A phenylalanine in a loop, flanked by a methionine and two glycines, was the most distinctive residue of this site on a TfoX/Sxy family protein from uncultured Thiothrix sp. The binder was a 75-residue minibinder. All structures and binding outcomes here were computational estimates, and none was measured.

Target sequence: MSNYSEYALYLLEQLEVLGGIQMKRMFGGVCFTQYGLAFAIMPNEGLYFVVDELTRPQYEAYGMSCFAYDTKKSRVQVRRYFAVPEEVLADHGILLRWAKAAIQSARNTPTKASKRKAIQL

Starting binder: SKEERLKELYKELDRLEGQLEMLYRMFFGEEEVYYEEGEEIEFIVDHEEDFQAFSYMGKNRIMDIKEQIFELENQ

Predicted starting complex, target first:
Amino acid sequence: MSNYSEYALYLLEQLEVLGGIQMKRMFGGVCFTQYGLAFAIMPNEGLYFVVDELTRPQYEAYGMSCFAYDTKKSRVQVRRYFAVPEEVLADHGILLRWAKAAIQSARNTPTKASKRKAIQL
Amino acid sequence: SKEERLKELYKELDRLEGQLEMLYRMFFGEEEVYYEEGEEIEFIVDHEEDFQAFSYMGKNRIMDIKEQIFELENQ
Repeated sequence: MSNYSEYALYLLEQLEVLGGIQMKRMFGGVCFTQYGLAFAIMPNEGLYFVVDELTRPQYEAYGMSCFAYDTKKSRVQVRRYFAVPEEVLADHGILLRWAKAAIQSARNTPTKASKRKAIQL
Repeated sequence: SKEERLKELYKELDRLEGQLEMLYRMFFGEEEVYYEEGEEIEFIVDHEEDFQAFSYMGKNRIMDIKEQIFELENQ
């Protein structure tokens, strides 16, 4: 079956208390969902949470950067996902508070399907 | 053996390329695409920035496999 890192399994254990938490594979990385809603990714061993306009400043204040990668032409920044500060990862209660905020941000972010419905009005 | 390793790498490459194609169909297609547990994609991807992150992860794994094949074939 799928190989999950020990760190990913540890994070799942920490997050399970939120209810409805699942860990899903994405090309050798991990995505965390709550009742099917993606709110976090681990493309490697780094954890990133979904942010929105209300929460992003807090991540930036900690000096965190969004998930980013290089292509042949440019550096792509995925501003939906910001690295979780080590101070947050080190404290279970703080981690849960930030995870709850990430879940809320994910719920408030429109999908392509939601945009289609709004246009039809 | 070298031959057995190459066979496994090519099989893995084919699987990963198929999964990446499914991700593209899932995001850009008008038809609903279903996934199975244990595959590379275990949920529906319908947000642009999720697609950006996940397609990069898929492409990166494919390139890693291709590099392994190249190295082994040129020993």

That phenylalanine, target Phe27, lay against the binder's first helix and the long loop after it. The binder's second helix met target Phe67, Tyr69, Arg80 and Tyr81. Each step made replacements in the best binder so far, called the parent.

Step 1 was p.Tyr35His/p.Glu49Lys. The binder's loop residue Tyr35 had no steady contact, while Glu49, in the second helix, lay against target Arg80 and hydrogen-bonded to the backbone of Arg79. The pair was predicted to be harmful. No reliable complex emerged, perhaps because lysine brought positive charge beside two arginines, although His35 may have contributed.

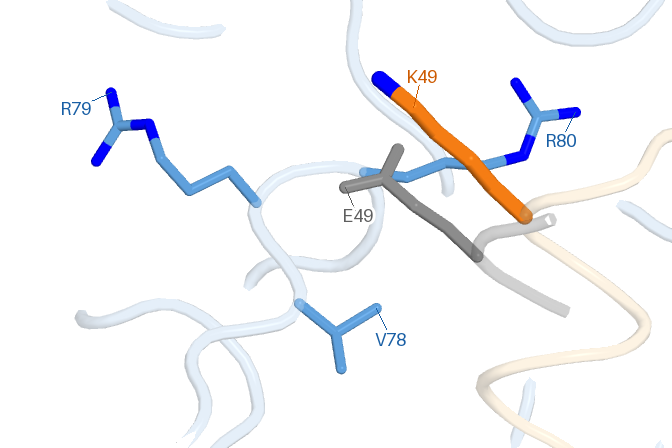
Binder p.Glu49Lys near target Val78, Arg79 and Arg80, with the old side chain gray, the new one orange and target residues blue. These views use one predicted model apiece and draw its polar contacts as dashes; the description keeps to bonds found in a majority of the models.

In step 2, p.Gln19Ile/p.Glu40Gln altered two binder residues touching target Phe27, one in the first helix and one in the loop. Glu40 also hydrogen-bonded to that residue's backbone. The prediction was harmful, and the binder could not be placed with confidence. Either losing Gln19's polar amide or neutralizing Glu40 could have been responsible.

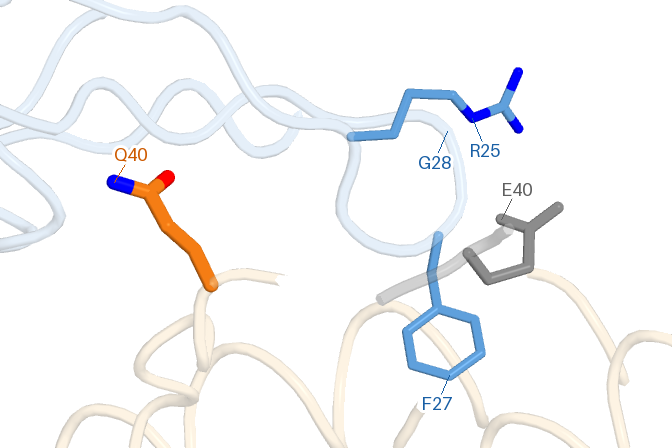
Binder p.Glu40Gln, laid onto the parent's pose, near target Arg25, Phe27 and Gly28.

Step 3 introduced p.Arg61Tyr in the second helix, where the arginine only grazed target Phe27 and Gly28. This was predicted to be harmless, leaving the parent in place. Tyrosine packed against both residues, as suits a flat ring, but binder Glu40 and Glu42 each lost a hydrogen bond to the target backbone, possibly cancelling the gain.

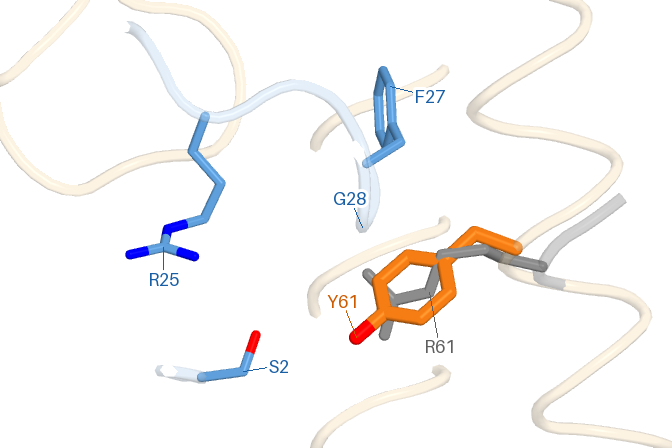
Binder p.Arg61Tyr near target Arg25, Phe27 and Gly28.

Step 4, p.Glu40Leu/p.Ile41Leu, changed neighboring loop residues. Binder Glu40 had bonded to target Phe27, and Ile41 had rested on Met26 and Phe27. Together they were predicted to be harmful, with no dependable binding pose. Leucine at 40 offered no side-chain hydrogen bond, and the different branching at 41 may have disturbed the fit.

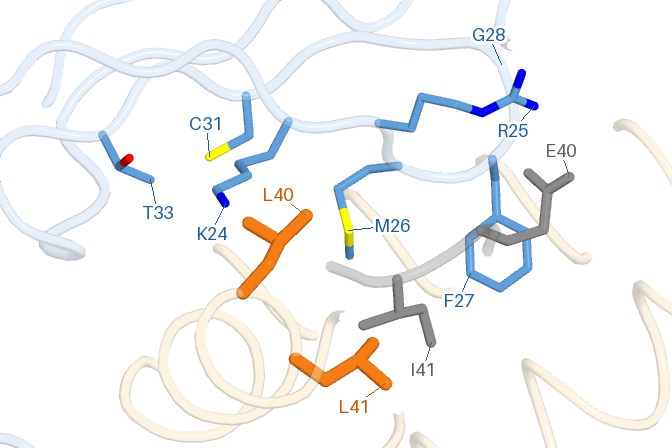
Binder p.Glu40Leu/p.Ile41Leu, laid onto the parent's pose, near target Met26 and Phe27.

Step 5 combined p.Glu40Leu/p.Phe43Val. Besides Glu40's contact with target Phe27, this involved the binder loop's Phe43, whose ring spanned target Lys24, Met26, Cys31 and Ala38. The modelled effect was harmful, and the placement became uncertain. Valine was probably too short to cover that patch, though its effect could not be separated from that of Leu40.

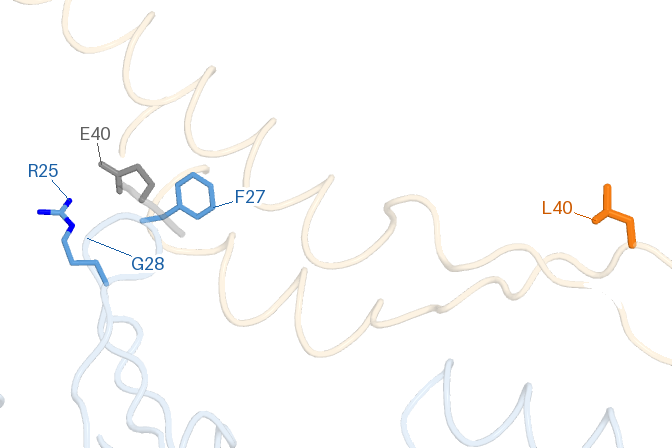
Binder p.Glu40Leu, laid onto the parent's pose, near target Arg25, Phe27 and Gly28.

In step 6 came p.Gly29Tyr/p.Ile41Val. The binder's Gly29 brushed target Lys112, and Ile41 sat against target Met26 and Phe27. These replacements were predicted to be harmful and gave no convincing complex. Losing glycine may have restricted the loop's shape, while valine offered less hydrophobic surface than isoleucine.

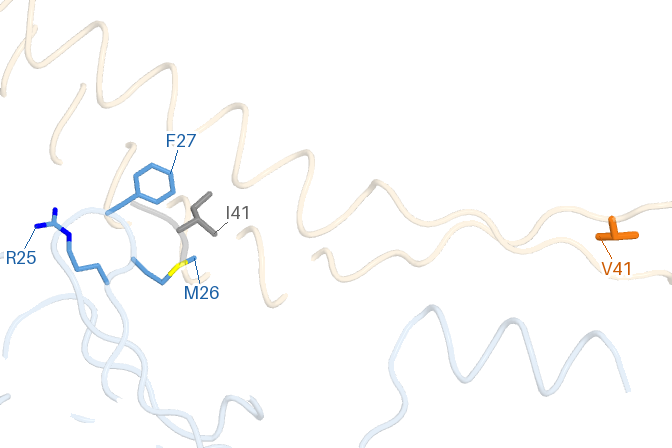
Binder p.Ile41Val, laid onto the parent's pose, near target Arg25, Met26 and Phe27.

Step 7, p.Ile41Met/p.Glu49Arg, revisited the binder residue on target Met26 and Phe27 and the one beside target Arg79 and Arg80. The computed outcome was harmful, without a trustworthy pose. As with lysine at 49, charge repulsion was plausible, but the more flexible methionine was also a suspect.

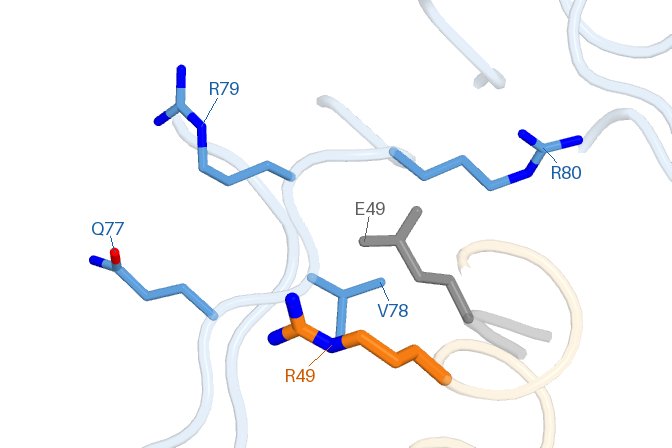
Binder p.Glu49Arg near target Val78, Arg79 and Arg80.

Step 8 made p.Phe27Val/p.Gly38Ile/p.Glu39Gly. The binder's own Phe27, in the first helix, packed against target Lys112 and bonded to it through its backbone. In the loop, Gly38 had no steady contact and Glu39 hardly reached target Arg25. The trio was predicted to be harmful. No pose was well defined; reduced packing or a loop reshaped by the relocated glycine might explain this.

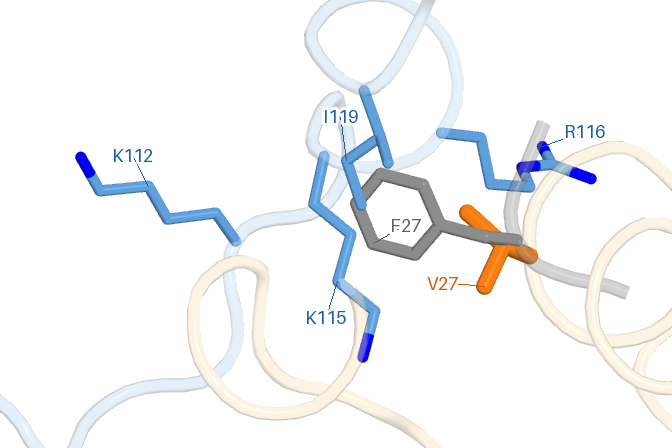
Binder p.Phe27Val near target Lys112, Lys115 and Arg116.

In step 9, p.Phe43Trp/p.Asp46Ser changed the binder's ring over target Met26 and Cys31, along with a loop aspartate that touched target Thr111 and shared a backbone hydrogen bond with Lys112. A harmful effect was predicted, and the complex could not be modelled reliably. Tryptophan may have been too bulky, or serine too small to preserve the packing.

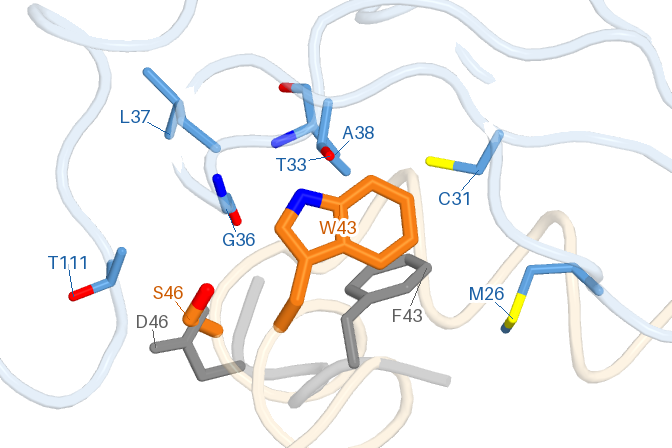
Binder p.Phe43Trp/p.Asp46Ser, laid onto the parent's pose, near target Met26, Cys31, Ala38 and Thr111.

Step 10 was p.Glu39Asn/p.Glu40Ser, replacing the binder glutamates that grazed target Arg25 and bonded to target Phe27. The pair was predicted to be harmless and was not retained. Neither new residue held a steady contact. The binder shifted, bringing its Leu23 onto target Phe27 and its Glu42 into a salt bridge with Lys24, while losing other contacts. Glu40's bonds were thus apparently dispensable when other interactions compensated.

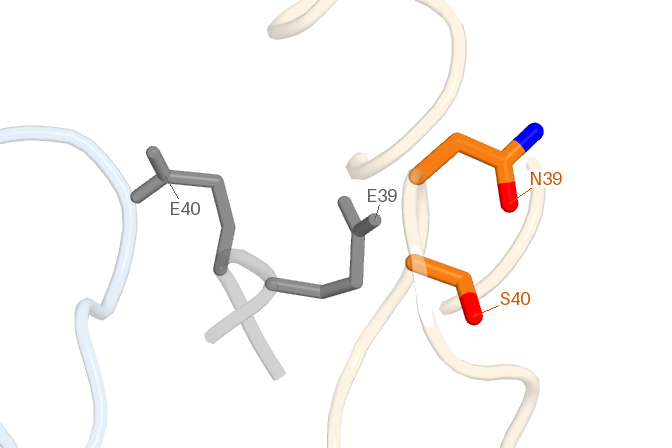
Binder p.Glu39Asn/p.Glu40Ser, with the parent laid onto the new pose and no target residue close enough to draw.

Step 11 tested p.Glu37Met at a loop position without a steady target contact. The prediction was harmless, so the parent stayed. Methionine found no partner either, consistent with a position outside the interface, although the pose moved and some contacts were exchanged.

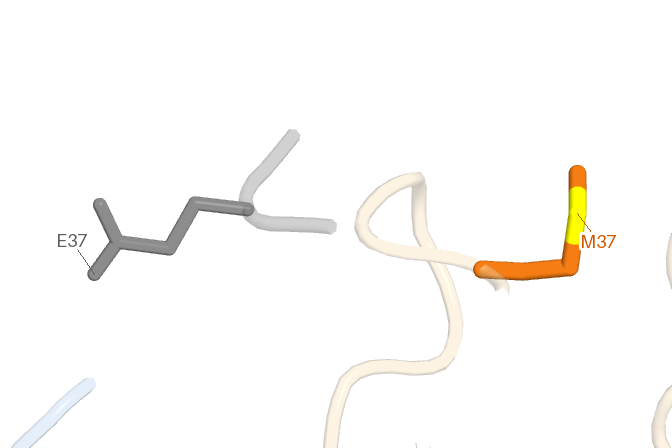
Binder p.Glu37Met, with the parent laid onto the new pose and no target residue close enough to draw.

Step 12 joined p.Asp46Asn/p.Arg61Tyr. Binder Asp46 had lain along target Thr111 and Lys112, and Arg61 had skimmed Phe27 and Gly28. This combination was predicted to be helpful and became the parent. In a shifted pose, Asn46 kept the backbone bond to Lys112 and added a hydrogen bond to the backbone of target Ala113, while Tyr61 covered Phe27 and Gly28. Since Tyr61 alone had been neutral, the gain probably required Asn46, alone or with the tyrosine. An amide can donate hydrogen bonds as well as accept them, which may have suited this stretch of backbone.

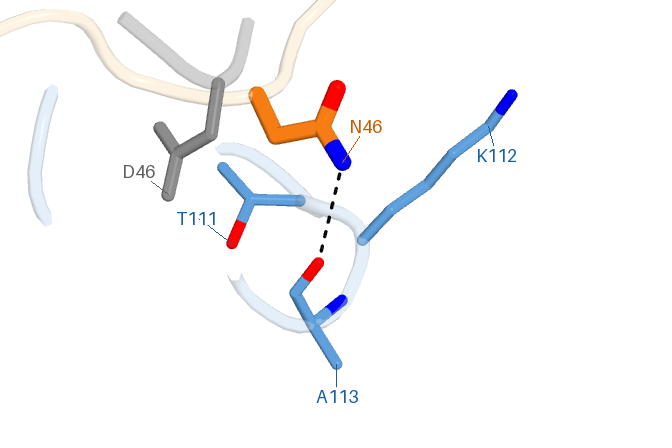
Binder p.Asp46Asn near target Thr111, Lys112 and Ala113.

Step 13 applied p.Phe27Tyr/p.Val33Ser/p.Glu49Trp. In this parent, binder Phe27 only brushed target Lys115, the loop's Val33 made backbone bonds with Lys115 and Lys117, and Glu49 touched Val78, Arg79 and Arg80. The set was predicted to be very harmful, leaving no credible pose. Serine may have favored an extended backbone less than valine did, and tryptophan removed an acid from beside the arginines.

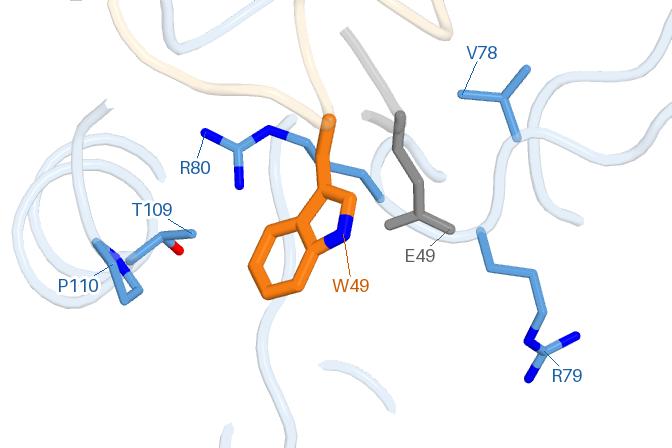
Binder p.Glu49Trp near target Val78, Arg79 and Arg80.

Step 14 made p.Glu40Val alone. The binder's glutamate now packed against target Met26 and Phe27 and bonded to the latter's backbone. Valine was predicted to be severely harmful, and no firm placement was found. Because serine had been tolerated alongside Asn39 in the earlier parent, the lost bond was probably not the whole explanation. A branched, nonpolar side chain may have suited this loop poorly.

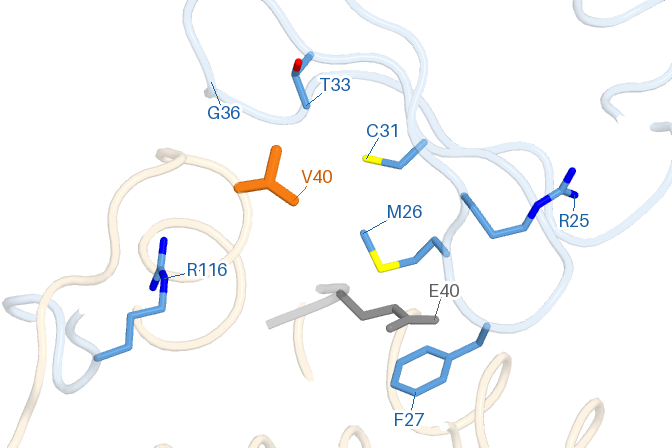
Binder p.Glu40Val, laid onto the parent's pose, near target Arg25, Met26 and Phe27.

Step 15 was p.Leu16Ser/p.His47Ala/p.Phe54Leu. Binder Leu16, in the first helix, touched target Phe27; the loop's His47 touched Arg80 and Thr109; and Phe54, in the second helix, touched Met26 and Ile41. The three were predicted to be helpful and were carried forward together. Ser16 scarcely reached Phe27, Ala47 kept only Arg80, and Leu54 kept only Met26. However, the binder resettled, its Arg15 and Gln19 gaining hydrogen bonds to the target backbone around Phe27 as its Val33 lost backbone bonds. Smaller side chains may have permitted this new seating, but none could be credited individually.

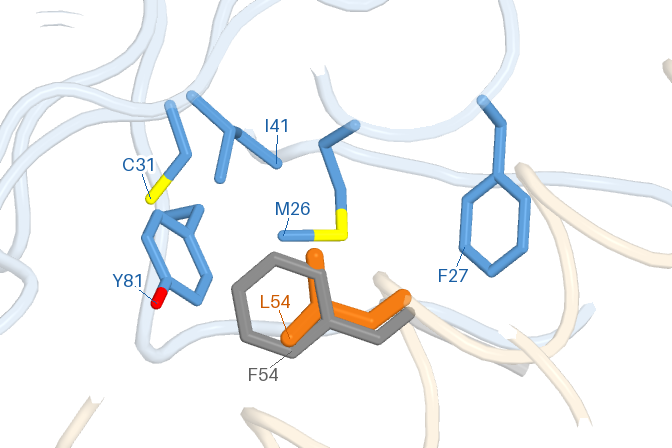
Binder p.Phe54Leu near target Met26, Cys31 and Ile41.

In step 16, p.Ile44Lys changed a binder loop residue that by then made backbone bonds with target Gly36 and Ala38 and packed against Gly36 and Leu37. The replacement was predicted to be helpful, giving a new parent. Lysine kept the same contacts, so these did not explain the gain. The pose adjusted, however, and binder Leu23 came to rest on target Met26 and Phe27.

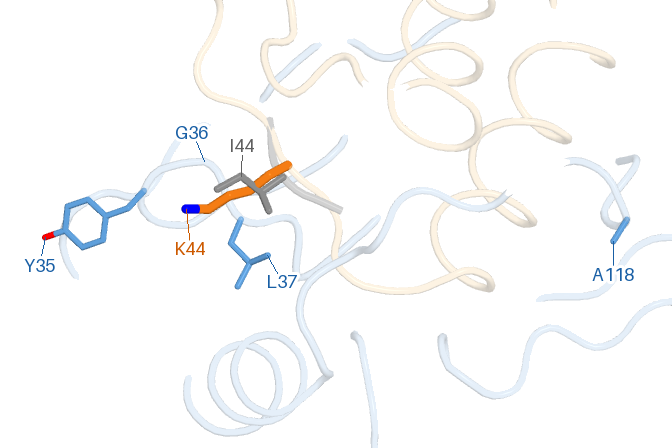
Binder p.Ile44Lys near target Tyr35, Gly36 and Leu37.

Step 17 was p.Ile41Leu/p.Lys44Ile/p.Tyr56His. Binder Ile41 now touched target Lys24, Lys44 ran along Gly36 to Ala38, and Tyr56, in the second helix, lay on Phe67 and Tyr69. The predicted effect was strongly harmful. Leu41 moved to target Met26 and Arg116, Ile44 kept only the backbone bond to Gly36, and His56 retained both aromatic partners. The shifted binder also lost first-helix contacts with target Arg25 and Met26, which may have added to the cost of reversing the replacement at 44.

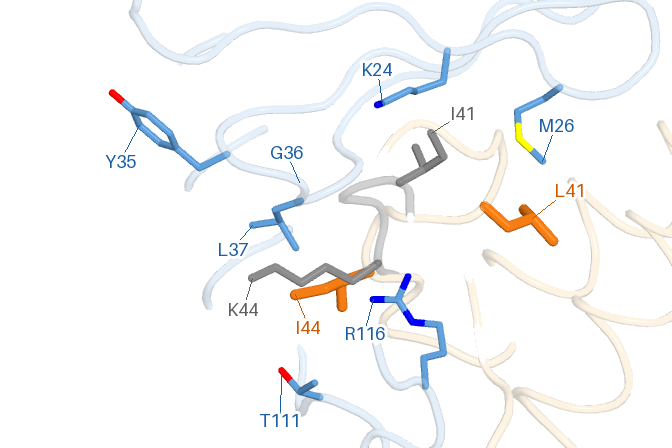
Binder p.Ile41Leu/p.Lys44Ile near target Lys24, Met26, Gly36 and Leu37.

Step 18 made p.Phe43Ile/p.Lys44Ile/p.Tyr56His. Binder Phe43 covered target Lys24, Met26, Cys31 and Thr33, while Lys44 bonded to Gly36 and Ala38 and Tyr56 met Phe67 and Tyr69. These replacements were predicted to be very harmful. Ile44 and His56 kept their predecessors' contacts, but Ile43 no longer reached Cys31 or Thr33, and binder Glu36 lost its salt bridge with target Lys24. Reduced coverage was a plausible cause, although Ile44 and His56, shared with step 17, could also have been responsible.

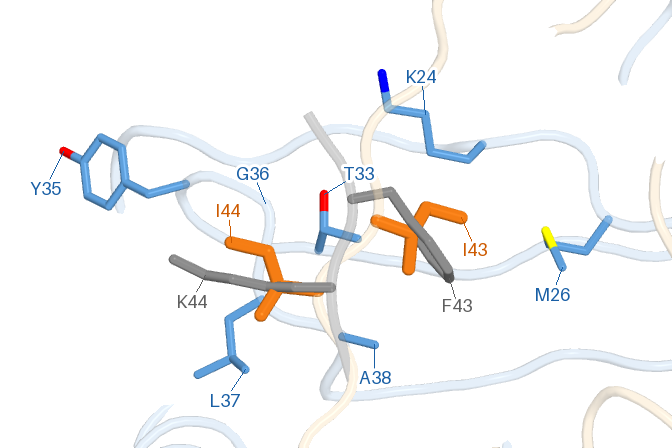
Binder p.Phe43Ile/p.Lys44Ile near target Lys24, Met26, Thr33 and Gly36.

The best design overall came from step 16 and carried p.Leu16Ser/p.Ile44Lys/p.Asp46Asn/p.His47Ala/p.Phe54Leu/p.Arg61Tyr. Its predicted binding was far better than that of the starting binder, and its interface was modelled with confidence.

Final binder: SKEERLKELYKELDRSEGQLEMLYRMFFGEEEVYYEEGEEIEFKVNAEEDFQALSYMGKNYIMDIKEQIFELENQ

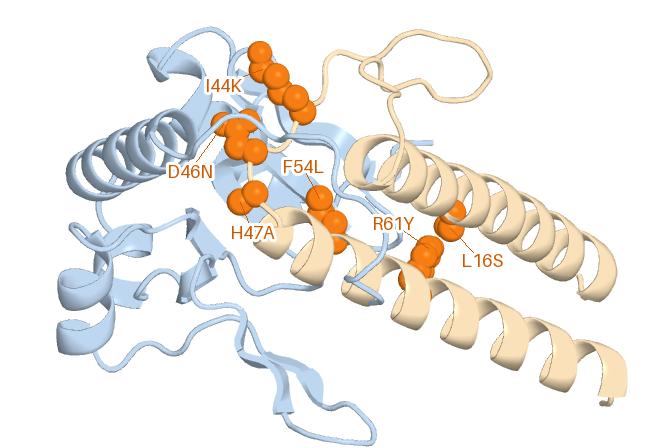
The final complex, with the target pale blue, the binder pale orange and side chains differing from the start as orange spheres.

The predictions favored surrounding target Phe27 with binder Leu20, Leu23 and Tyr61, while Arg15 and Gln19 bonded to the nearby target backbone. In the loop, they favored phenylalanine at 43 over target Met26, Cys31 and Thr33, lysine at 44 with its backbone paired to target Gly36 and Ala38, and asparagine at 46, which ended up bonded to the backbone of target Ala106. Acids complemented the target's positive charges, with binder Glu12 at Arg25, Glu36 at Lys24, and Glu49 and Asp50 at Arg80. Binder Tyr56 supplied a ring for target Phe67 and Tyr69, and smaller residues at 16, 47 and 54 were favored as a group.

The clearest things to avoid, according to the predictions, were valine at binder position 40 and isoleucine in place of lysine at 44. Variants that replaced Ile41, Phe43 or Tyr56, or put a basic or bulky residue at 49, also fared poorly, but always alongside other replacements, so those cautions were less certain.